# Editing a nanobody against a Fionnbharthvirus tail assembly chaperone

The target is a tail assembly chaperone from Fionnbharthvirus, possibly one domain of it.

Target sequence: MTDTSAVNALLSAKLRPQSTAELAPFGVYAHGGGRGKPVVVTAVYSTPARAFARLADAALLLSAAGYVVEDTRGPSVLVSWPQDAADELAEKRLESFYRWQAFQMRADEARAEYERLDALQEGRA

Starting nanobody, numbered sequentially along the chain: DVQLVESGGGLVQPGGSLRLSCAASESISSINYMAWYRQGPGEQRELVAVINRFGFTAYADSVKGRFTISRDNAKNMVYLLMSNLRPEDTAVYYCNRLRSRPWGQGTQVTVSS

Here is the predicted structure of the unmutated complex.
């Protein structure tokens, strides 16, 4: 049971601003959550490098408190309790598998069209 | 998904050093965070070191100053240099990105006189 308020409280207590460049509106914020959904911890900073650096610090703090932390492609990480993370991961794996299958079908179609056109160019068809 | 294979563990005396290696099956240059975790006997797996794609690092308090994580994107390698090892560092060490699973086999580090 991942609680956005608990995550924010931990970050506020342990992940202090290290300069005036880290004061509002900049910082690391927890949001999202709800029944069974992970909390999203997002870094808002003037540069991606600083955002990702502070998220690494946050990941260490949250992991030490017992949370599972998962990366994303953006300046955020997903935070959940171990059981909630296992359930969410299983669901995401299924979604990814079906998306992968769709890409495979499109790739097969494109390859078949390329081979058809190649055969016509060779004068075989 | 990227496959990760850990190596470099072994038996070492207290105060000794080891370098762990993590070989990736494909490019890690776009992975935002690479990490080392460890799991001691009867303990939960804990995150000990993280390195982001820009080279910034963070460490658990228990290993700060003794462990150094690095990544070599050209070789698809992640390393953990462990110095001044203590018996409490005894664990199976795992390389991963920040995620709950899957996990590789890990590499055993045993610190014992």

All structures and binding effects here are computed predictions, not measurements.

## 1. Leucine 98 to aspartate

Problem: Predict how editing the binder's leucine 98 to aspartate affects complex formation.

Solution: Formation is predicted to be strongly disfavoured. In CDR3, Leu98 packs against the target's Glu70 and Asp71 and shares a backbone hydrogen bond with Asp71. The variant has no reliable pose, plausibly because aspartate gives up hydrophobic surface and brings negative charge to an acidic strand. The starting design remains the baseline.

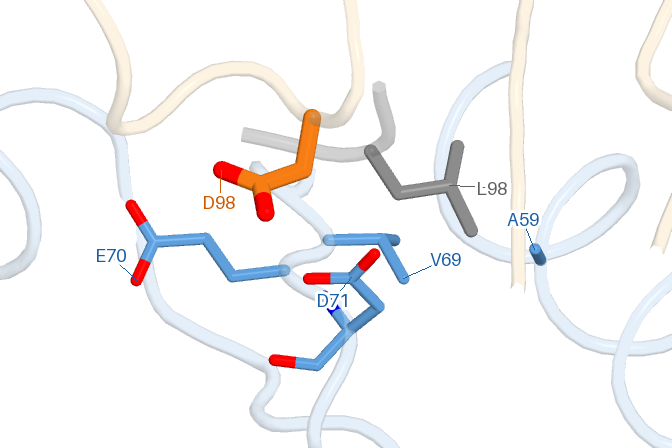
Leucine 98 to aspartate, overlaid on the baseline pose near target Val69, Glu70 and Asp71, with the old side chain gray, the new one orange and target residues blue. Throughout, dashed lines are the polar contacts of just the one model drawn; the description keeps to bonds found in a majority of the models.

## 2. Alanine 58 to tryptophan

Problem: Is complex formation favoured or disfavoured by editing alanine 58 to tryptophan?

Solution: Strongly disfavoured, the prediction says. Ala58 in CDR2 rests against Ala56 and Leu60 on a target helix. With tryptophan, no convincing complex emerges, suggesting too little room for a bulky double ring. Ala58 stays.

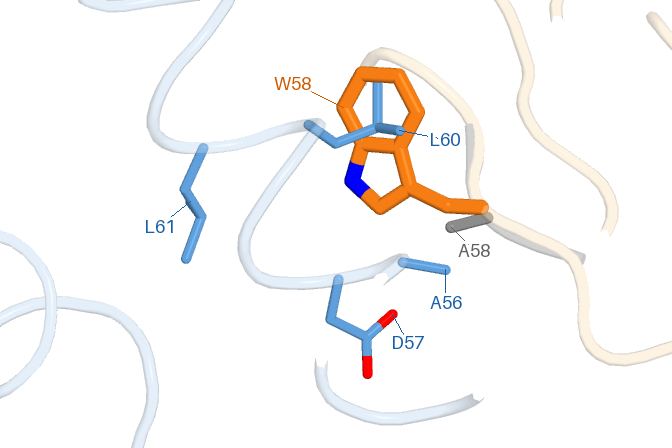
Alanine 58 to tryptophan, overlaid on the baseline pose near target Ala56, Asp57 and Leu60.

## 3. Arginine 99 to serine

Problem: Comment on whether editing arginine 99 to serine favours or disfavours binding.

Solution: It is predicted to do neither. Arg99 in CDR3 only grazes the target's Val69 and Glu70, as does serine, so the long, positive side chain seems dispensable. The baseline is unchanged.

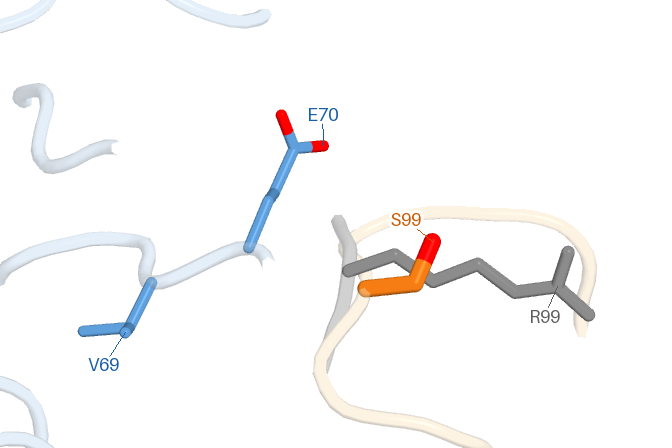
Arginine 99 to serine, with target Val69 and Glu70.

## 4. Arginine 53 to tryptophan

Problem: Predict the effect on complex formation of editing arginine 53 to tryptophan.

Solution: Formation is predicted to be heavily disfavoured. Arg53 in CDR2 merely brushes the target's Phe52, yet the variant cannot be placed reliably. So faint a contact does not explain the loss, and the edit is dropped.

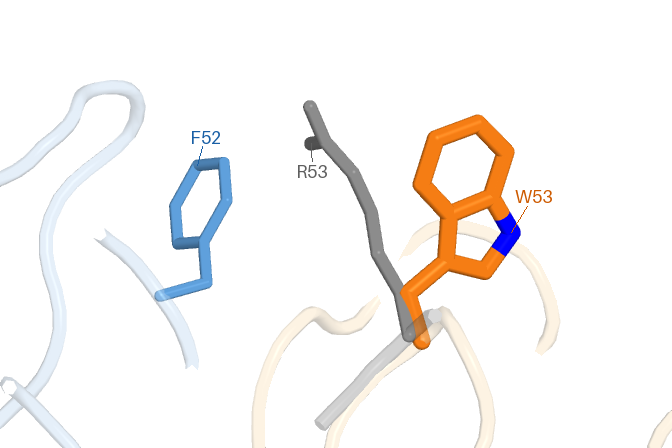
Arginine 53 to tryptophan, with target Phe52.

## 5. Tyrosine 59 to phenylalanine

Problem: Does editing tyrosine 59 to phenylalanine favour or disfavour complex formation?

Solution: Neither; predicted formation is essentially unaffected. Both residues make only glancing contact from CDR2 with the target's Leu60, so the hydroxyl appears to add little. The baseline keeps Tyr59.

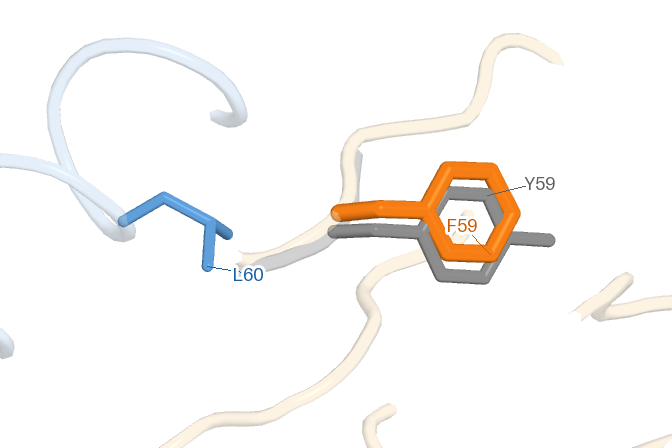
Tyrosine 59 to phenylalanine, with target Leu60.

## 6. Leucine 98 to isoleucine

Problem: Comment on how editing leucine 98 to isoleucine affects binding.

Solution: It strongly disfavours predicted binding. Isoleucine matches leucine in size and hydrophobicity, but yields no dependable pose. Branching closer to the backbone may disturb the fit against the target's Glu70 and Asp71, or the backbone hydrogen bond. Charge alone therefore cannot explain this position's sensitivity, and Leu98 stays.

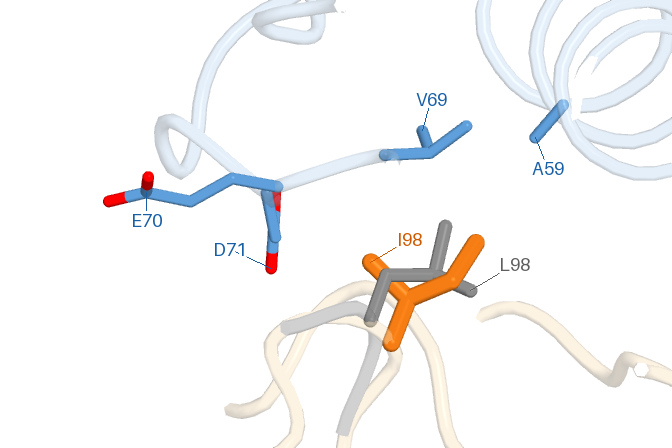
Leucine 98 to isoleucine, with target Ala59, Val69, Glu70 and Asp71.

## 7. Phenylalanine 56 to histidine

Problem: Predict what editing phenylalanine 56 to histidine does to complex formation.

Solution: Formation is predicted to be favoured. The binder's Phe56, in CDR2, packs against the target's Ala49 and Ala53. Histidine loses Ala49, keeps Ala53 and forms a hydrogen bond with Asp57. A ring that can both pack and donate a hydrogen bond seems well suited to a helix where alanines lie beside an acid. This variant becomes the baseline.

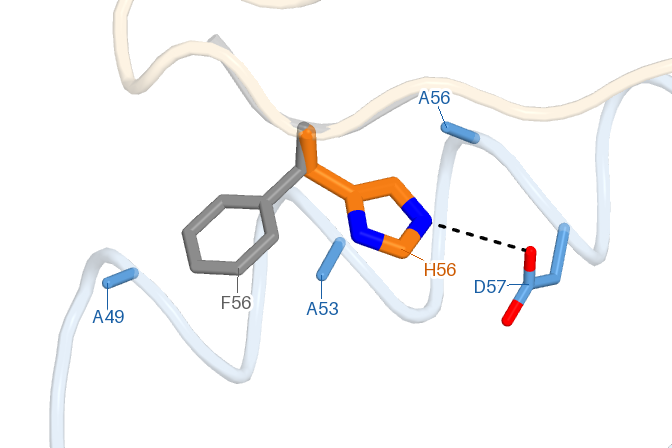
Phenylalanine 56 to histidine, with target Ala49, Ala53 and Asp57.

## 8. Serine 100 to arginine

Problem: Is complex formation favoured or disfavoured by editing serine 100 to arginine?

Solution: Neither, according to the prediction. Ser100 in CDR3 hydrogen-bonds to the target's Glu70 through both backbone and side chain. Arginine replaces these bonds with packing and a salt bridge to Glu70, plus a hydrogen bond to the target's Ser80. The binder's Arg101 meanwhile leaves target Leu89 for a salt bridge with Glu91. Gains and losses apparently cancel, and the baseline keeps Ser100.

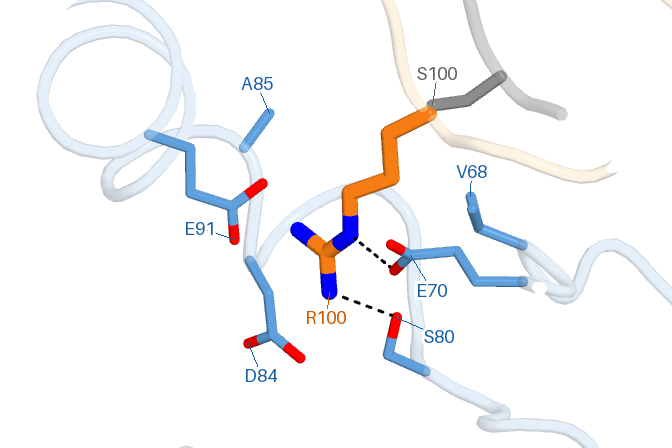
Serine 100 to arginine, with target residues including Glu70, Ser80 and Glu91.

## 9. Arginine 53 to leucine, arginine 97 to tyrosine, arginine 101 to threonine

Problem: Comment on how binding responds to editing arginine 53 to leucine, arginine 97 to tyrosine and arginine 101 to threonine together.

Solution: Predicted binding is strongly disfavoured. In the baseline, Arg53 skims the target's Phe52, while in CDR3 Arg97 forms a salt bridge with Asp71 and Arg101 packs against Leu89. The variant finds no credible pose. Removing three positive charges may weaken attraction to the acidic surface, but no single edit can be blamed. None is kept.

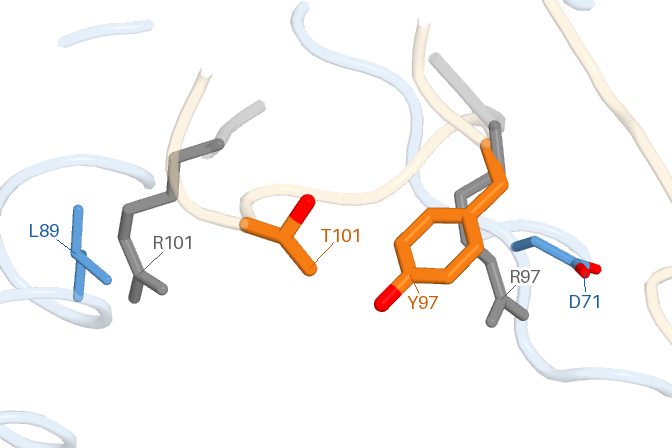
Arginine 97 to tyrosine and arginine 101 to threonine, with target Asp71 and Leu89.

## 10. Valine 50 to isoleucine

Problem: Predict the outcome for complex formation of editing valine 50 to isoleucine.

Solution: Formation is predicted to be about the same. Val50 in CDR2 packs against the target's Leu60, and the larger isoleucine also reaches Ala56. The binder's Leu98 gains contact with target Val69, but its Leu47 loses Ala59 and its Ala58 loses Ala56. The extra carbon seems only to redistribute packing, so Val50 stays.

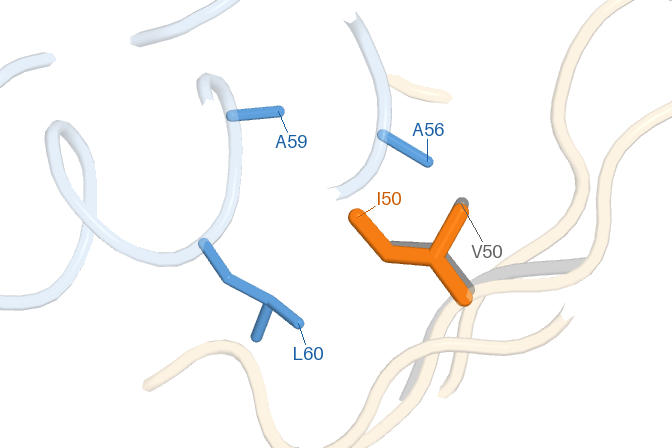
Valine 50 to isoleucine, with target Ala56, Ala59 and Leu60.

## 11. Isoleucine 31 to arginine, tyrosine 33 to valine, asparagine 52 to leucine

Problem: Is complex formation favoured or disfavoured by editing isoleucine 31 to arginine, tyrosine 33 to valine and asparagine 52 to leucine together?

Solution: Heavily disfavoured in the model. In CDR1, Ile31 hardly meets the target's Asp71, while Tyr33 packs against Phe52, Ala56 and Asp71. Tyr33 and CDR2's Asn52 both hydrogen-bond to the backbone of target Phe52, and Asn52 also packs against that residue. No trustworthy pose remains. Losing the ring at 33 or crowding position 52 could contribute, but the edits cannot be separated. The baseline stands.

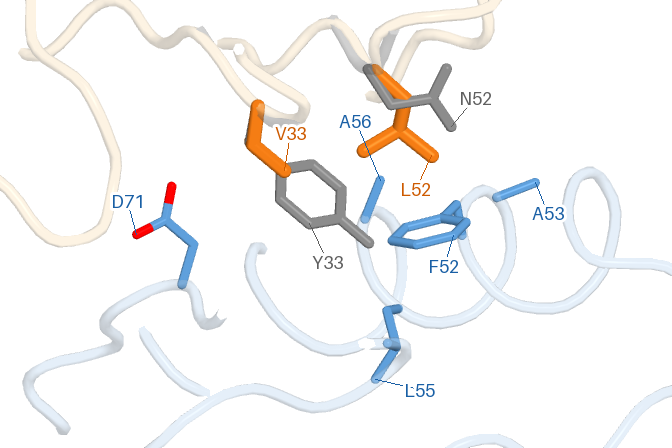
Tyrosine 33 to valine and asparagine 52 to leucine, overlaid on the baseline pose near target Phe52, Ala56 and Asp71.

## 12. Phenylalanine 54 to histidine

Problem: Comment on whether editing phenylalanine 54 to histidine favours or disfavours binding.

Solution: It disfavours predicted binding. Phe54 in CDR2 covers the target's Pro48, Ala49 and Phe52. Histidine keeps the last two but loses Pro48. Unlike at binder position 56, it gains no hydrogen bond in return, so this nonpolar patch probably prefers the more hydrophobic ring. Phe54 stays.

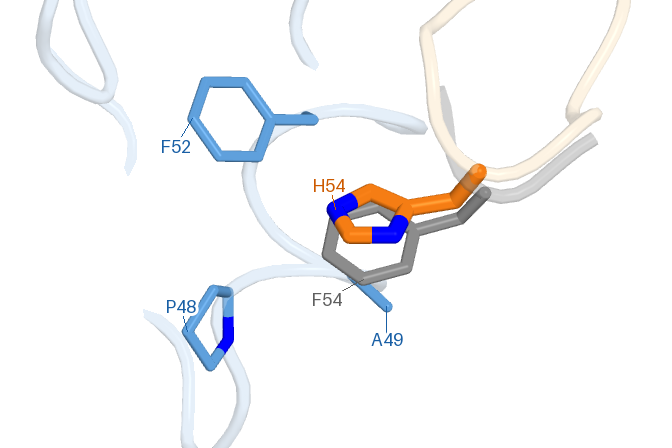
Phenylalanine 54 to histidine, with target Pro48, Ala49 and Phe52.

## 13. Arginine 99 to aspartate

Problem: Predict how editing arginine 99 to aspartate affects complex formation.

Solution: Formation is predicted to be strongly disfavoured. Arg99 has only marginal contact with the target's Val69 and Glu70, yet aspartate leaves no reliable pose. Since serine is tolerated, the likely cause is the added negative charge near the target's Glu70 and Asp71. The edit is dropped.

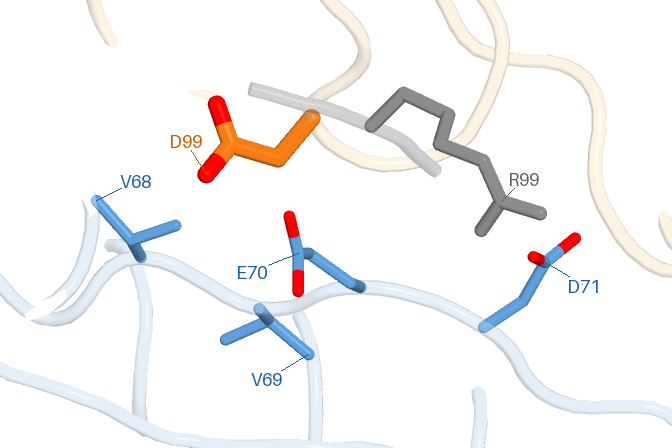
Arginine 99 to aspartate, with target Val68, Val69, Glu70 and Asp71.

## 14. Tyrosine 33 to phenylalanine

Problem: Does editing tyrosine 33 to phenylalanine favour or disfavour complex formation?

Solution: It is predicted to favour it. Removing the hydroxyl ends the hydrogen bond to the backbone of target Phe52. The ring keeps Phe52 and Ala56 and trades Asp71 for Leu55, while the binder's Arg101 loses contact with target Leu89. A wholly nonpolar ring seems to fit this hydrophobic spot well enough to outweigh the lost bond. This variant becomes the baseline.

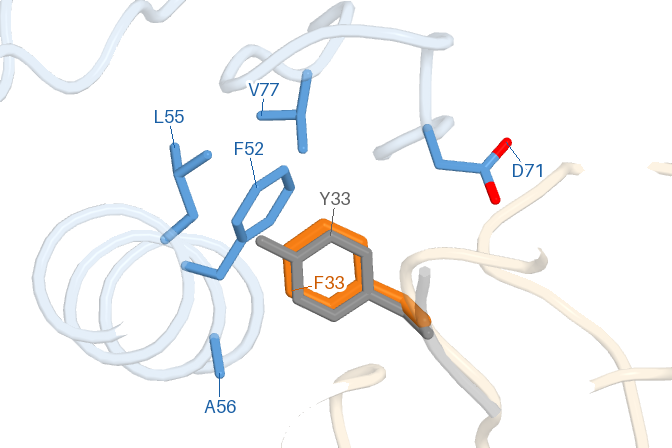
Tyrosine 33 to phenylalanine, with target Phe52, Leu55, Ala56, Asp71 and Val77.

## 15. Asparagine 32 to glutamate, tyrosine 59 to threonine, arginine 99 to leucine

Problem: Comment on how binding responds to editing asparagine 32 to glutamate, tyrosine 59 to threonine and arginine 99 to leucine together.

Solution: Predicted binding is heavily disfavoured. Asn32 in CDR1 packs against the target's Phe52 and hydrogen-bonds to the backbone of Thr72 and Arg73, whereas Tyr59 and Arg99 are peripheral. The variant has no convincing pose. Glutamate is a plausible suspect, since it removes an amide donor and adds negative charge near target Asp71, but its effect is not isolated. The baseline is unchanged.

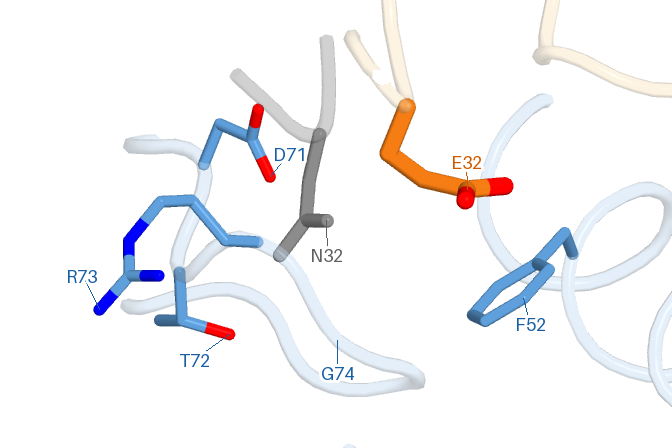
Asparagine 32 to glutamate, with target Phe52, Asp71, Thr72 and Arg73.

## 16. Leucine 98 to lysine

Problem: Predict the effect on complex formation of editing leucine 98 to lysine.

Solution: Formation is predicted to be strongly disfavoured. A positive charge might seem to suit the target's Glu70 and Asp71, against which Leu98 packs, but the variant cannot be placed with confidence. Taken with aspartate and isoleucine, this suggests a need for leucine's particular nonpolar shape beside the backbone hydrogen bond. Leu98 stays.

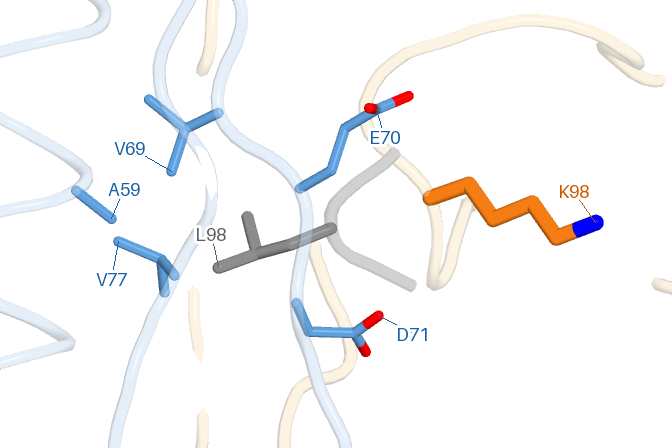
Leucine 98 to lysine, overlaid on the baseline pose near target Val69, Glu70 and Asp71.

## 17. Asparagine 52 to alanine, alanine 58 to serine, serine 100 to arginine

Problem: Is complex formation favoured or disfavoured by editing asparagine 52 to alanine, alanine 58 to serine and serine 100 to arginine together?

Solution: Favoured, the prediction says. Ala52 still packs against the target's Phe52, without asparagine's hydrogen bond. Ser58 keeps target Ala56 and Leu60 and adds a hydrogen bond to Asp57. Arg100 exchanges serine's hydrogen bonds for packing on Glu70 and salt bridges to Glu70 and Glu91.

Elsewhere, the binder's Asn32 gains a hydrogen bond to target Asp71, Phe33 packs against Asp71 and His56 packs against Asp57. Arg97 loses its salt bridge to Asp71, and Leu98 loses its packing on Glu70 and Asp71 but retains the backbone bond.

Better pairing with the target's acids may explain the gain, though no one edit can take credit, and Arg100 alone was neutral on an earlier baseline. All three are carried forward.

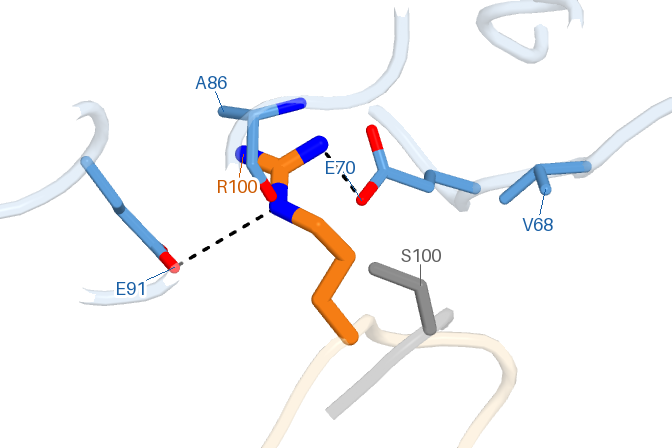
Serine 100 to arginine, with target Val68, Glu70, Ala86 and Glu91.

## What this target wants from a binder

The best design carries Phe33, Ala52, His56, Ser58 and Arg100. It has a confidently modelled interface and is predicted to bind far better than the start.

Final sequence: DVQLVESGGGLVQPGGSLRLSCAASESISSINFMAWYRQGPGEQRELVAVIARFGHTSYADSVKGRFTISRDNAKNMVYLLMSNLRPEDTAVYYCNRLRRRPWGQGTQVTVSS

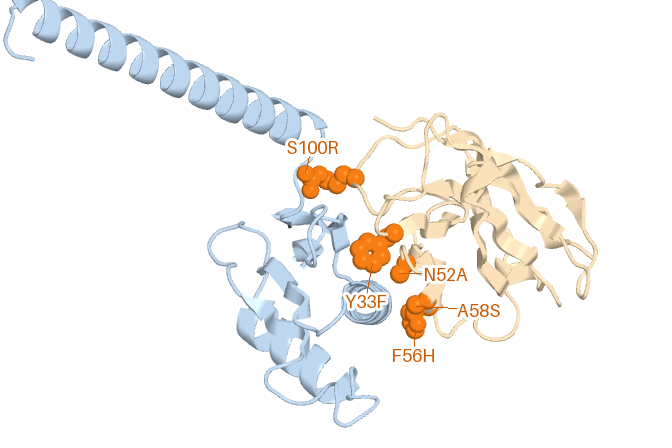
The final complex, with the target pale blue, the binder pale orange and side chains that differ from the start as orange spheres.

The predictions favour nonpolar packing along the target helix from Pro48 to Ser63. The binder's Phe33 and Phe54 flank target Phe52, and both do better than the more polar rings tried. Val50 and framework Leu47 cover target Leu60. Small residues fit at binder positions 52 and 58, with His56 and Ser58 donating hydrogen bonds to target Asp57.

Around the acidic strand, the predictions favour keeping Leu98, which packs against target Val69 and pairs backbones with Asp71. The binder's Asn32 hydrogen-bonds to Asp71 and the Arg73 backbone. Its Arg100 and Arg101 pair with target Glu91, and Arg100 also with Glu70. Extra positive charge is no guaranteed gain, however, and the binder's Arg97 and Arg99 end up near the like-charged target Arg73.

The predictions argue against aspartate at binder positions 98 and 99, tryptophan at 53 or 58, and even a conservative replacement of Leu98.